The target is an ASCH domain-containing protein from Pseudomonadota.

Target sequence: MQSLEIVARLLPEVRSGKKLHTIRWQERKISPGPMLYVNAEDAADMLIVWVTNVETMPLSAVAHHLGKSKEWPDDVLLAGMREHYPGIDMDSMVEIIHHLPPASD

Starting minibinder sequence: MDKKVQKKLRLYAQRGANLYIFYRNNGINDEELLEEIKEALDLVKEIVKMDPEKRKKTVESEEFQEYFDKRFKKNEEIKEKYKKKLKEN

Co-folded model of the target and the binder:
Amino acid sequence: MQSLEIVARLLPEVRSGKKLHTIRWQERKISPGPMLYVNAEDAADMLIVWVTNVETMPLSAVAHHLGKSKEWPDDVLLAGMREHYPGIDMDSMVEIIHHLPPASD
Amino acid sequence: MDKKVQKKLRLYAQRGANLYIFYRNNGINDEELLEEIKEALDLVKEIVKMDPEKRKKTVESEEFQEYFDKRFKKNEEIKEKYKKKLKEN
């Protein structure tokens, strides 16, 4: 069963459907299908999402690709990614993992 | 992917994940039960990797339905018994 850790403050955005992707660098390979998000601060706090697509591209291409160029100028995106990946640069090949919101019953 | 096929696979993945999370969070460490659910979820992942025509035939088959229904219904009954015990305490 594939899983990724997520910072605790982002889990509510996944639950609400505001967060429909995650950007990862040099982590385990994720494939379309089910995936568990695991709260990095509380391993008992998990939720499942359905991964629809995984894309690989330079970090420099991500904001435009996601339609986030205004929200994510290079310095904002790079600073956010370096919070989790200190060695990342704009030419780093990242994976964009797209997913549906959690299913409701 | 065909939307009906995706919806079916997503439904079974959600049922399995709910069971897995419930067992882990309640300290239910029955290795056979946990492995049974994990195997079912891993099978969903493998079915997603199939080419579209084979995937649709697999999801529409009686074998698919019997496999997942049998395992998940069994484990959902176990989960409900635990929930009743917790409420009684």

Every structure and binding outcome here comes from prediction rather than measurement.

## Glycine at 10

Is the predicted effect of glycine in place of binder Arg10 positive, negative, or null? Negative, against the starting design, which serves as the reference. Neither docks reliably, so contacts cannot explain the difference.

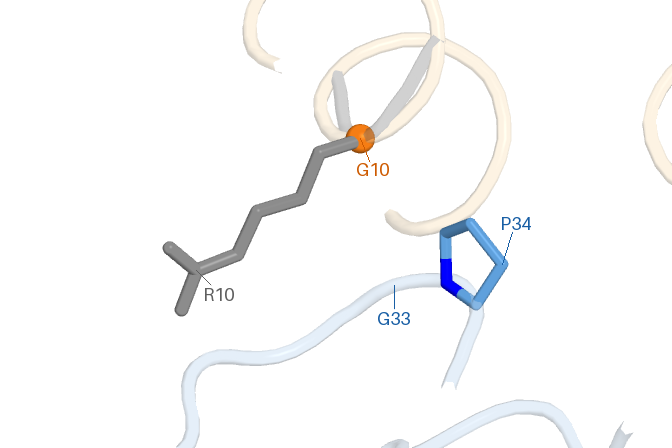
Glycine (orange) in place of Arg10 (gray, overlaid on the new pose), with target Gly33 and Pro34 in blue. The close-ups each come from a single predicted structure, whose polar contacts are dashed; the discussion ignores those that don't recur across predictions.

## Leucine at 48

How would you describe the impact of leucine in place of binder Val48, in the second helix? Most likely negative for predicted binding. The larger side chain leaves the binder's placement unresolved.

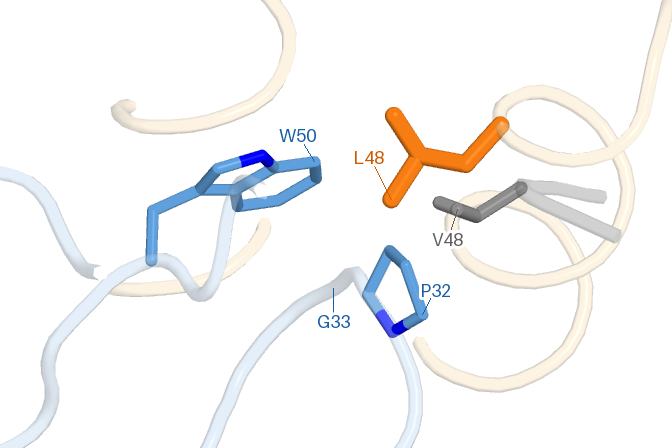
Leucine in place of Val48, with target Pro32, Gly33 and Trp50.

## Arginine at 20

What is expected of arginine in place of binder Tyr20, in the first helix? Binding is predicted to be impaired relative to the reference. Trading the ring for a charge yields no trustworthy complex to interpret.

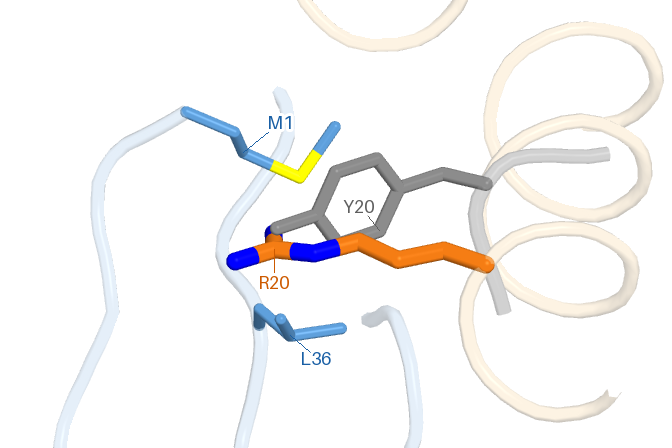
Arginine in place of Tyr20, with target Met1 and Leu36.

## Methionine at 14

Does methionine in place of binder Gln14, in the first helix, raise predicted affinity, lower it, or neither? It lowers it. The docking remains too uncertain to show why.

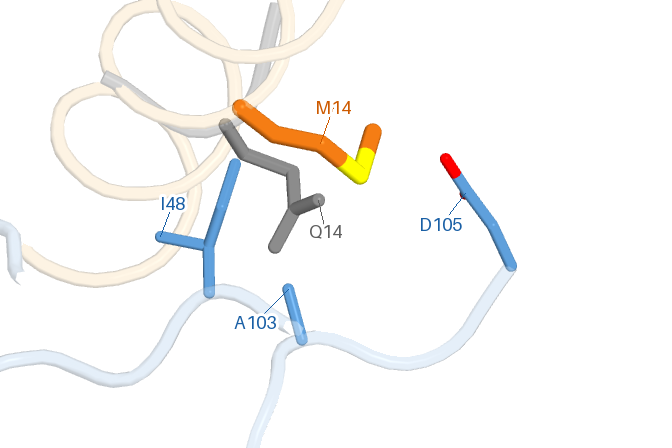
Methionine in place of Gln14, with target Ile48, Ala103 and Asp105.

## Alanine at 10

How does alanine in place of binder Arg10 affect modelled binding? Negatively, again without dependable contacts. Alanine suits helices, so losing arginine may matter more here than any flexibility glycine adds.

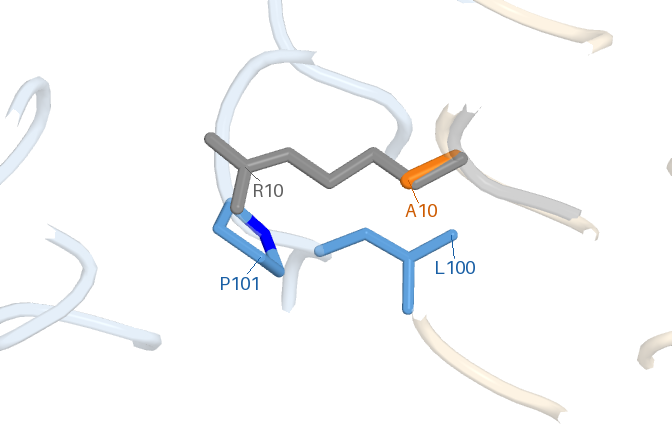
Alanine in place of Arg10, old binder overlaid, with target Leu100 and Pro101.

## Valine at 21

How does valine in place of binder Ile21, in the first helix, compare with the reference? Expected binding is weaker. No clear binding mode emerges, and the starting design remains the reference.

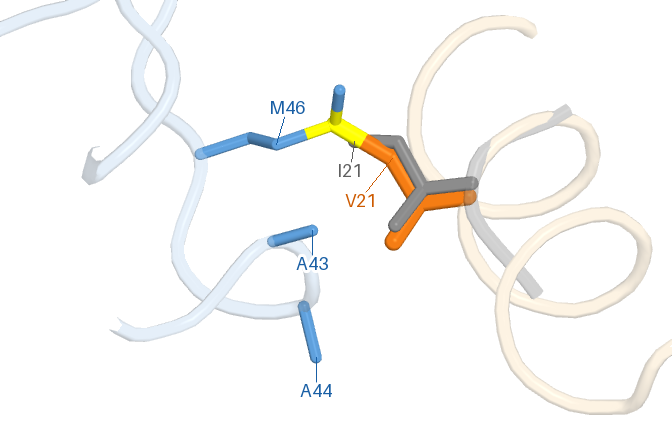
Valine in place of Ile21, old binder overlaid, with target Ala43, Ala44 and Met46.

## Aspartate at 38

Is the predicted effect of aspartate in place of binder Lys38, in the second helix, positive, negative, or null? Strongly positive. The binder now docks convincingly, with Asp38 resting against target Met1 and hydrogen bonding to its backbone. A short acidic side chain plausibly suits the target's amino terminus better than a positive lysine. This variant becomes the reference.

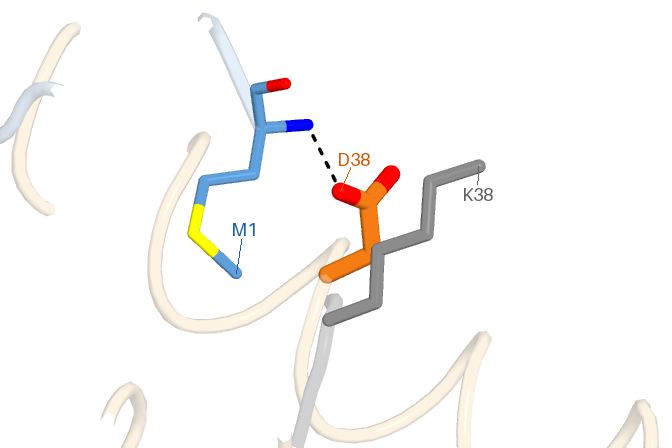
Aspartate in place of Lys38, with target Met1.

## Isoleucine at 9

What is the impact of isoleucine in place of binder Leu9, which lies against target Trp50? Predicted binding falls sharply, and the docking becomes uncertain. Isoleucine branches nearer the backbone, which may fit both the first helix and the tryptophan ring less well.

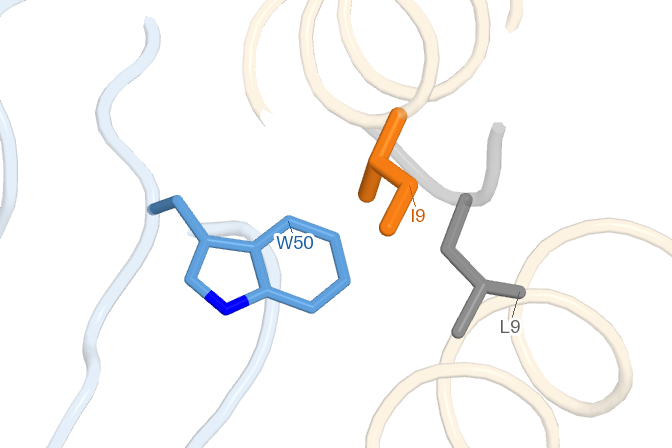
Isoleucine in place of Leu9, with target Trp50.

## Tyrosine at 14

What is expected of tyrosine in place of binder Gln14, which only grazes target Ile48 and Ala103? Predicted binding improves on the reference. The ring packs against target Ile48 and Trp50, probably covering this hydrophobic patch better. Elsewhere, binder Arg24 gains contact with target Met46, while binder Arg10 loses a hydrogen bond to the backbone of target Pro101. The mutation is carried forward.

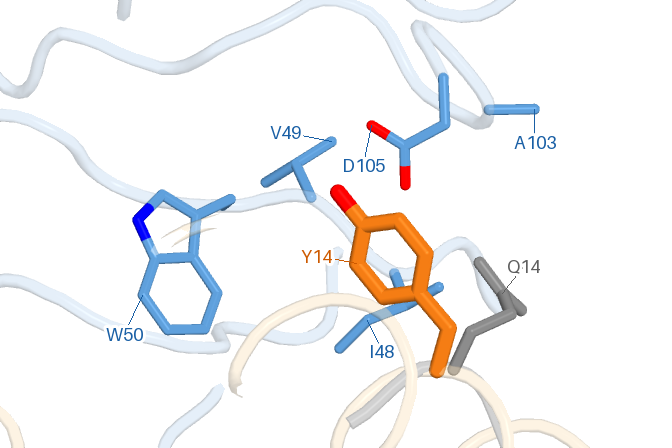
Tyrosine in place of Gln14, with target Ile48, Trp50 and Ala103.

## Lysine at 25

Binder Asn25, in the first helix, touches target Ala44 and hydrogen bonds to its backbone. Does lysine in its place help, hurt, or change nothing? It helps predicted affinity. Lysine merely brushes Ala44 and lacks the hydrogen bond, so the contacts do not explain the gain. Lys25 joins Asp38 and Tyr14 in the reference.

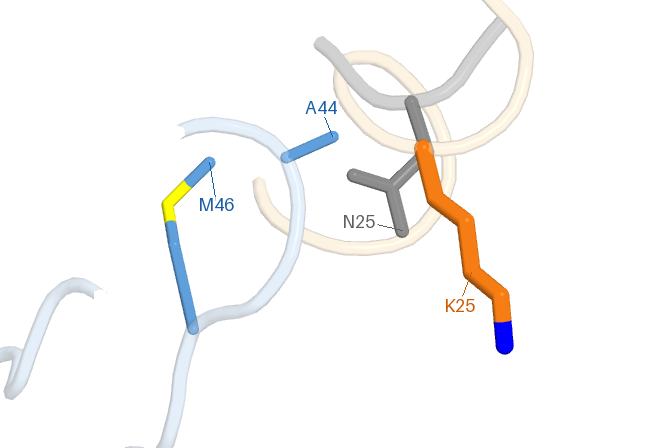
Lysine in place of Asn25, with target Ala44 and Met46.

## Glutamate at 24

How would you describe the impact of glutamate in place of binder Arg24, which leans on target Met46? Strongly negative, by prediction. The binder no longer has a reliable placement, perhaps because the new negative charge is unwelcome beside an acidic target loop.

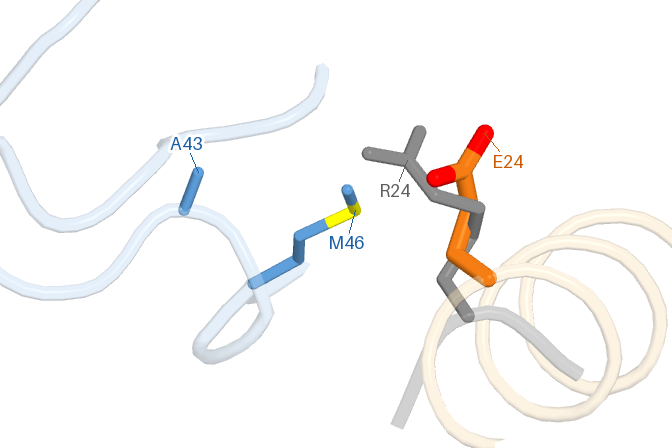
Glutamate in place of Arg24, with target Ala43 and Met46.

## Glycine at 48

Binder Val48 sits against target Pro32 and Trp50. How does glycine in its place compare with the reference? Binding is expected to be greatly impaired, and the complex becomes poorly defined. Glycine removes the packing side chain and may loosen the helix. Leucine also fares worse, in the starting design, suggesting that valine's size suits this spot.

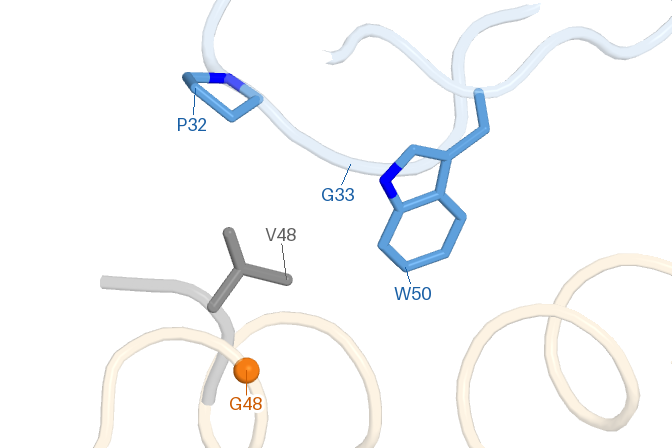
Glycine in place of Val48, with target Pro32, Gly33 and Trp50.

## Asparagine at 21

Binder Ile21 contacts target Leu36 and Met46. Is the effect of asparagine in its place positive, negative, or null? Very negative for predicted affinity, with no dependable docking left. A polar amide is probably a poor partner for these greasy strand residues.

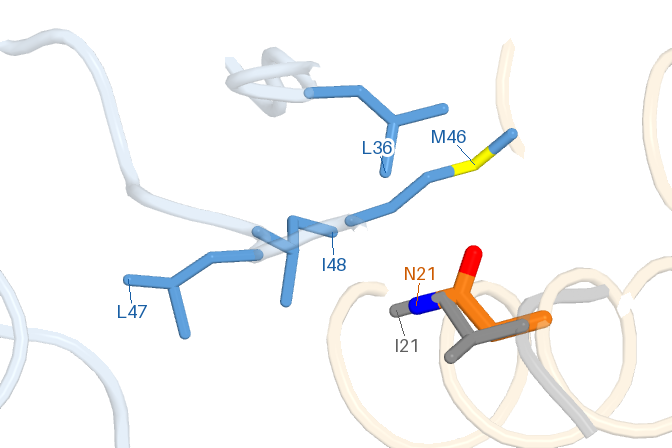
Asparagine in place of Ile21, with target Leu36, Met46, Leu47 and Ile48.

## Glutamine at 17

What is the impact of glutamine in place of binder Ala17, which nestles against target Ile48? Modelled binding is far weaker. The new contacts are uncertain, but a long polar side chain may not fit where the first helix approaches the target so closely.

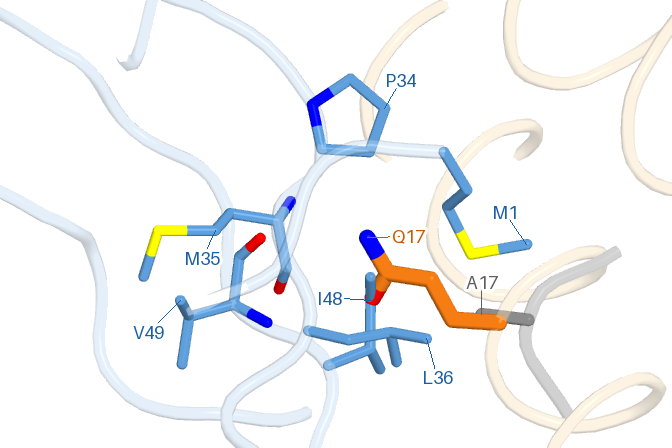
Glutamine in place of Ala17, overlaid on the earlier pose, with target Pro34, Leu36 and Ile48.

## Phenylalanine at 25

What is expected of phenylalanine in place of binder Lys25, which just reaches target Ala44? Predicted binding is weaker than the reference's. The ring meets target Asp45, an acidic loop residue that may prefer a positive neighbour to a hydrophobic one.

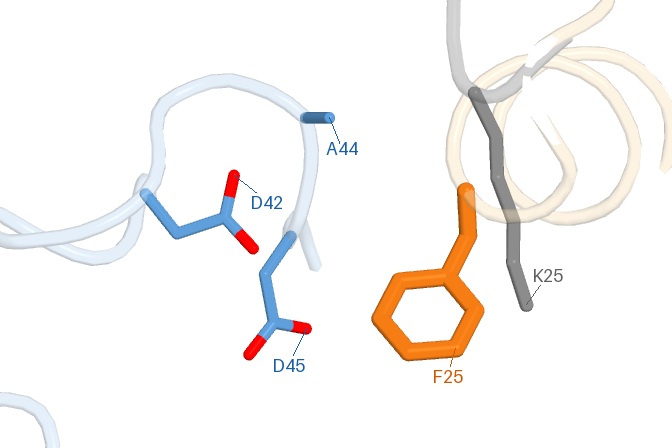
Phenylalanine in place of Lys25, with the target's Asp42, Ala44 and Asp45.

## Methionine at 20

Binder Tyr20 spans target Met1, Leu36 and Met46. Does methionine in its place raise predicted affinity, lower it, or neither? It lowers it greatly. Methionine only skims Leu36, while binder Ile21 loses that same partner and binder Asp38 lets go of Met1. Binder Tyr14 gains contacts with target Val49 and Pro102 and a hydrogen bond to the backbone of target Pro101. The ring at position 20 seems to keep its end of the interface seated.

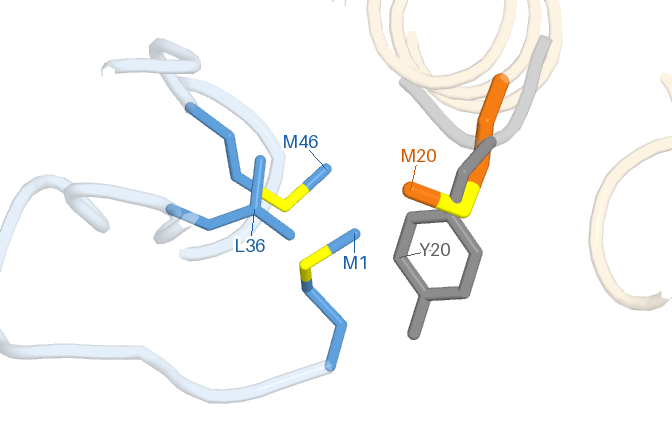
Methionine in place of Tyr20, with target Met1, Leu36 and Met46.

## Valine at 24

How would you describe the impact of valine in place of binder Arg24, which contacts target Met46? Most likely negligible for predicted binding. Valine keeps that contact and adds target Ala44, suggesting that a positive charge is dispensable here. The reference retains arginine.

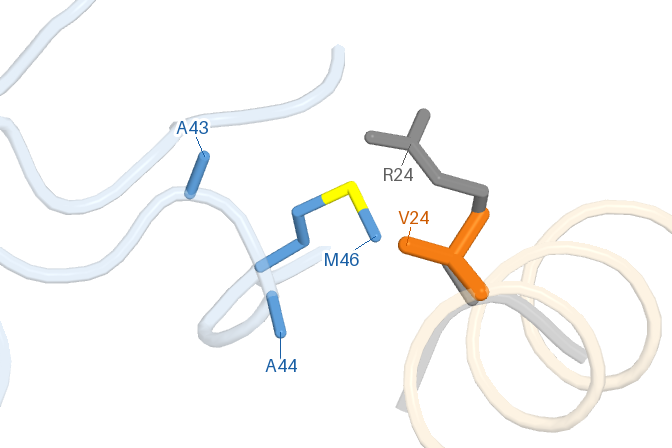
Valine in place of Arg24, with target Ala43, Ala44 and Met46.

## Alanine at 42

Binder Asp42 hydrogen bonds to the backbone of target Met1. How does alanine in its place compare with the reference? Expected binding is impaired. Alanine makes no lasting target contact, and binder Asp38 also stops packing against Met1, so the two aspartates may secure the terminus together.

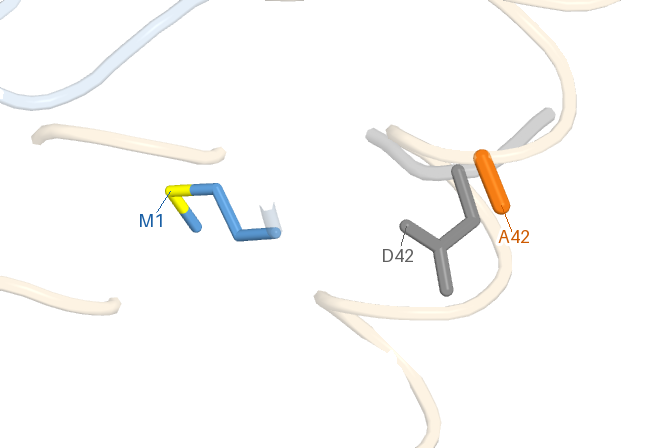
Alanine in place of binder Asp42, with target Met1.

## Lysine at 44

Binder Val44 rests on target Pro34 and Trp50. Is the predicted effect of lysine in its place positive, negative, or null? Strongly negative. The binder's position becomes doubtful, plausibly because burying a long, charged side chain against these rings is costly.

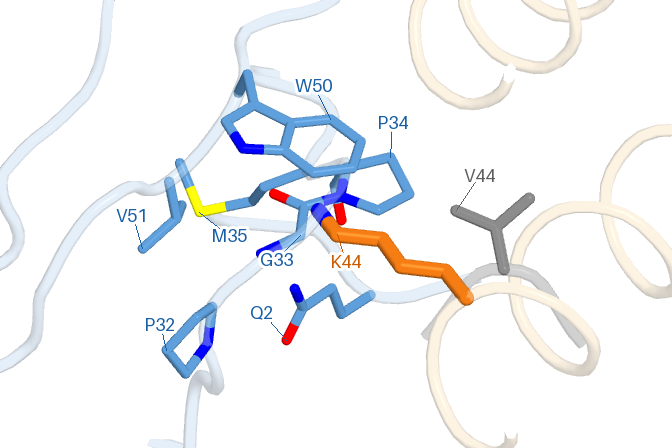
Lysine in place of Val44, overlaid on the earlier pose, with target Pro32, Pro34 and Trp50.

## What the predictions favor

The best design overall has tyrosine in place of Gln14, lysine in place of Asn25 and aspartate in place of Lys38. It is predicted to bind far better than the start, through a confidently modelled interface.

Its sequence: MDKKVQKKLRLYAYRGANLYIFYRKNGINDEELLEEIDEALDLVKEIVKMDPEKRKKTVESEEFQEYFDKRFKKNEEIKEKYKKKLKEN

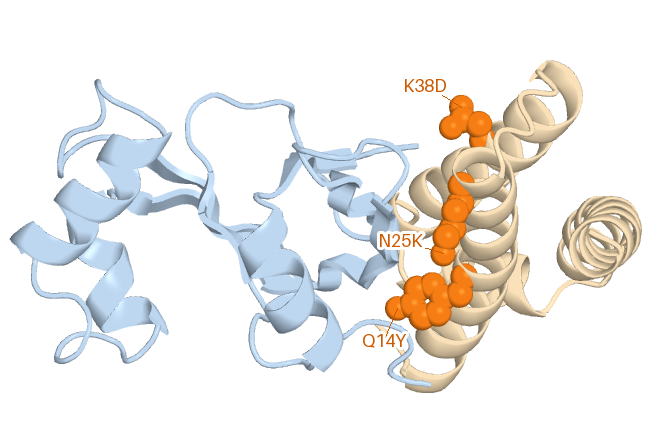
The final complex, with the target pale blue, the binder pale orange and the mutated side chains as orange spheres.

What does this target want from a binder? The predictions favor a closely fitted hydrophobic face across its strands. Binder Leu9, Ala13, Tyr14, Val44 and Val48 gather around target Trp50, while binder Tyr20 and Ile21 cover target Leu36 and Met46. Among the side chains tried, the preferred ones are tyrosine at binder positions 14 and 20, a small alanine at 17, and the existing branched aliphatic residues at 9, 21, 44 and 48.

At the edges, the predictions favor aspartates at binder positions 38 and 42, both hydrogen bonding to the backbone of target Met1. They also favor keeping binder Arg10, which forms a salt bridge with target Asp105 in the final model. Binder position 25 does best with lysine, and 24 accepts arginine or valine.

The predictions argue against polar or charged replacements within the hydrophobic face, glutamate at 24, phenylalanine at 25, and giving up the ring at 20 or the side chain at 48. Shape matters too, since even isoleucine in place of Leu9 carries a large predicted cost.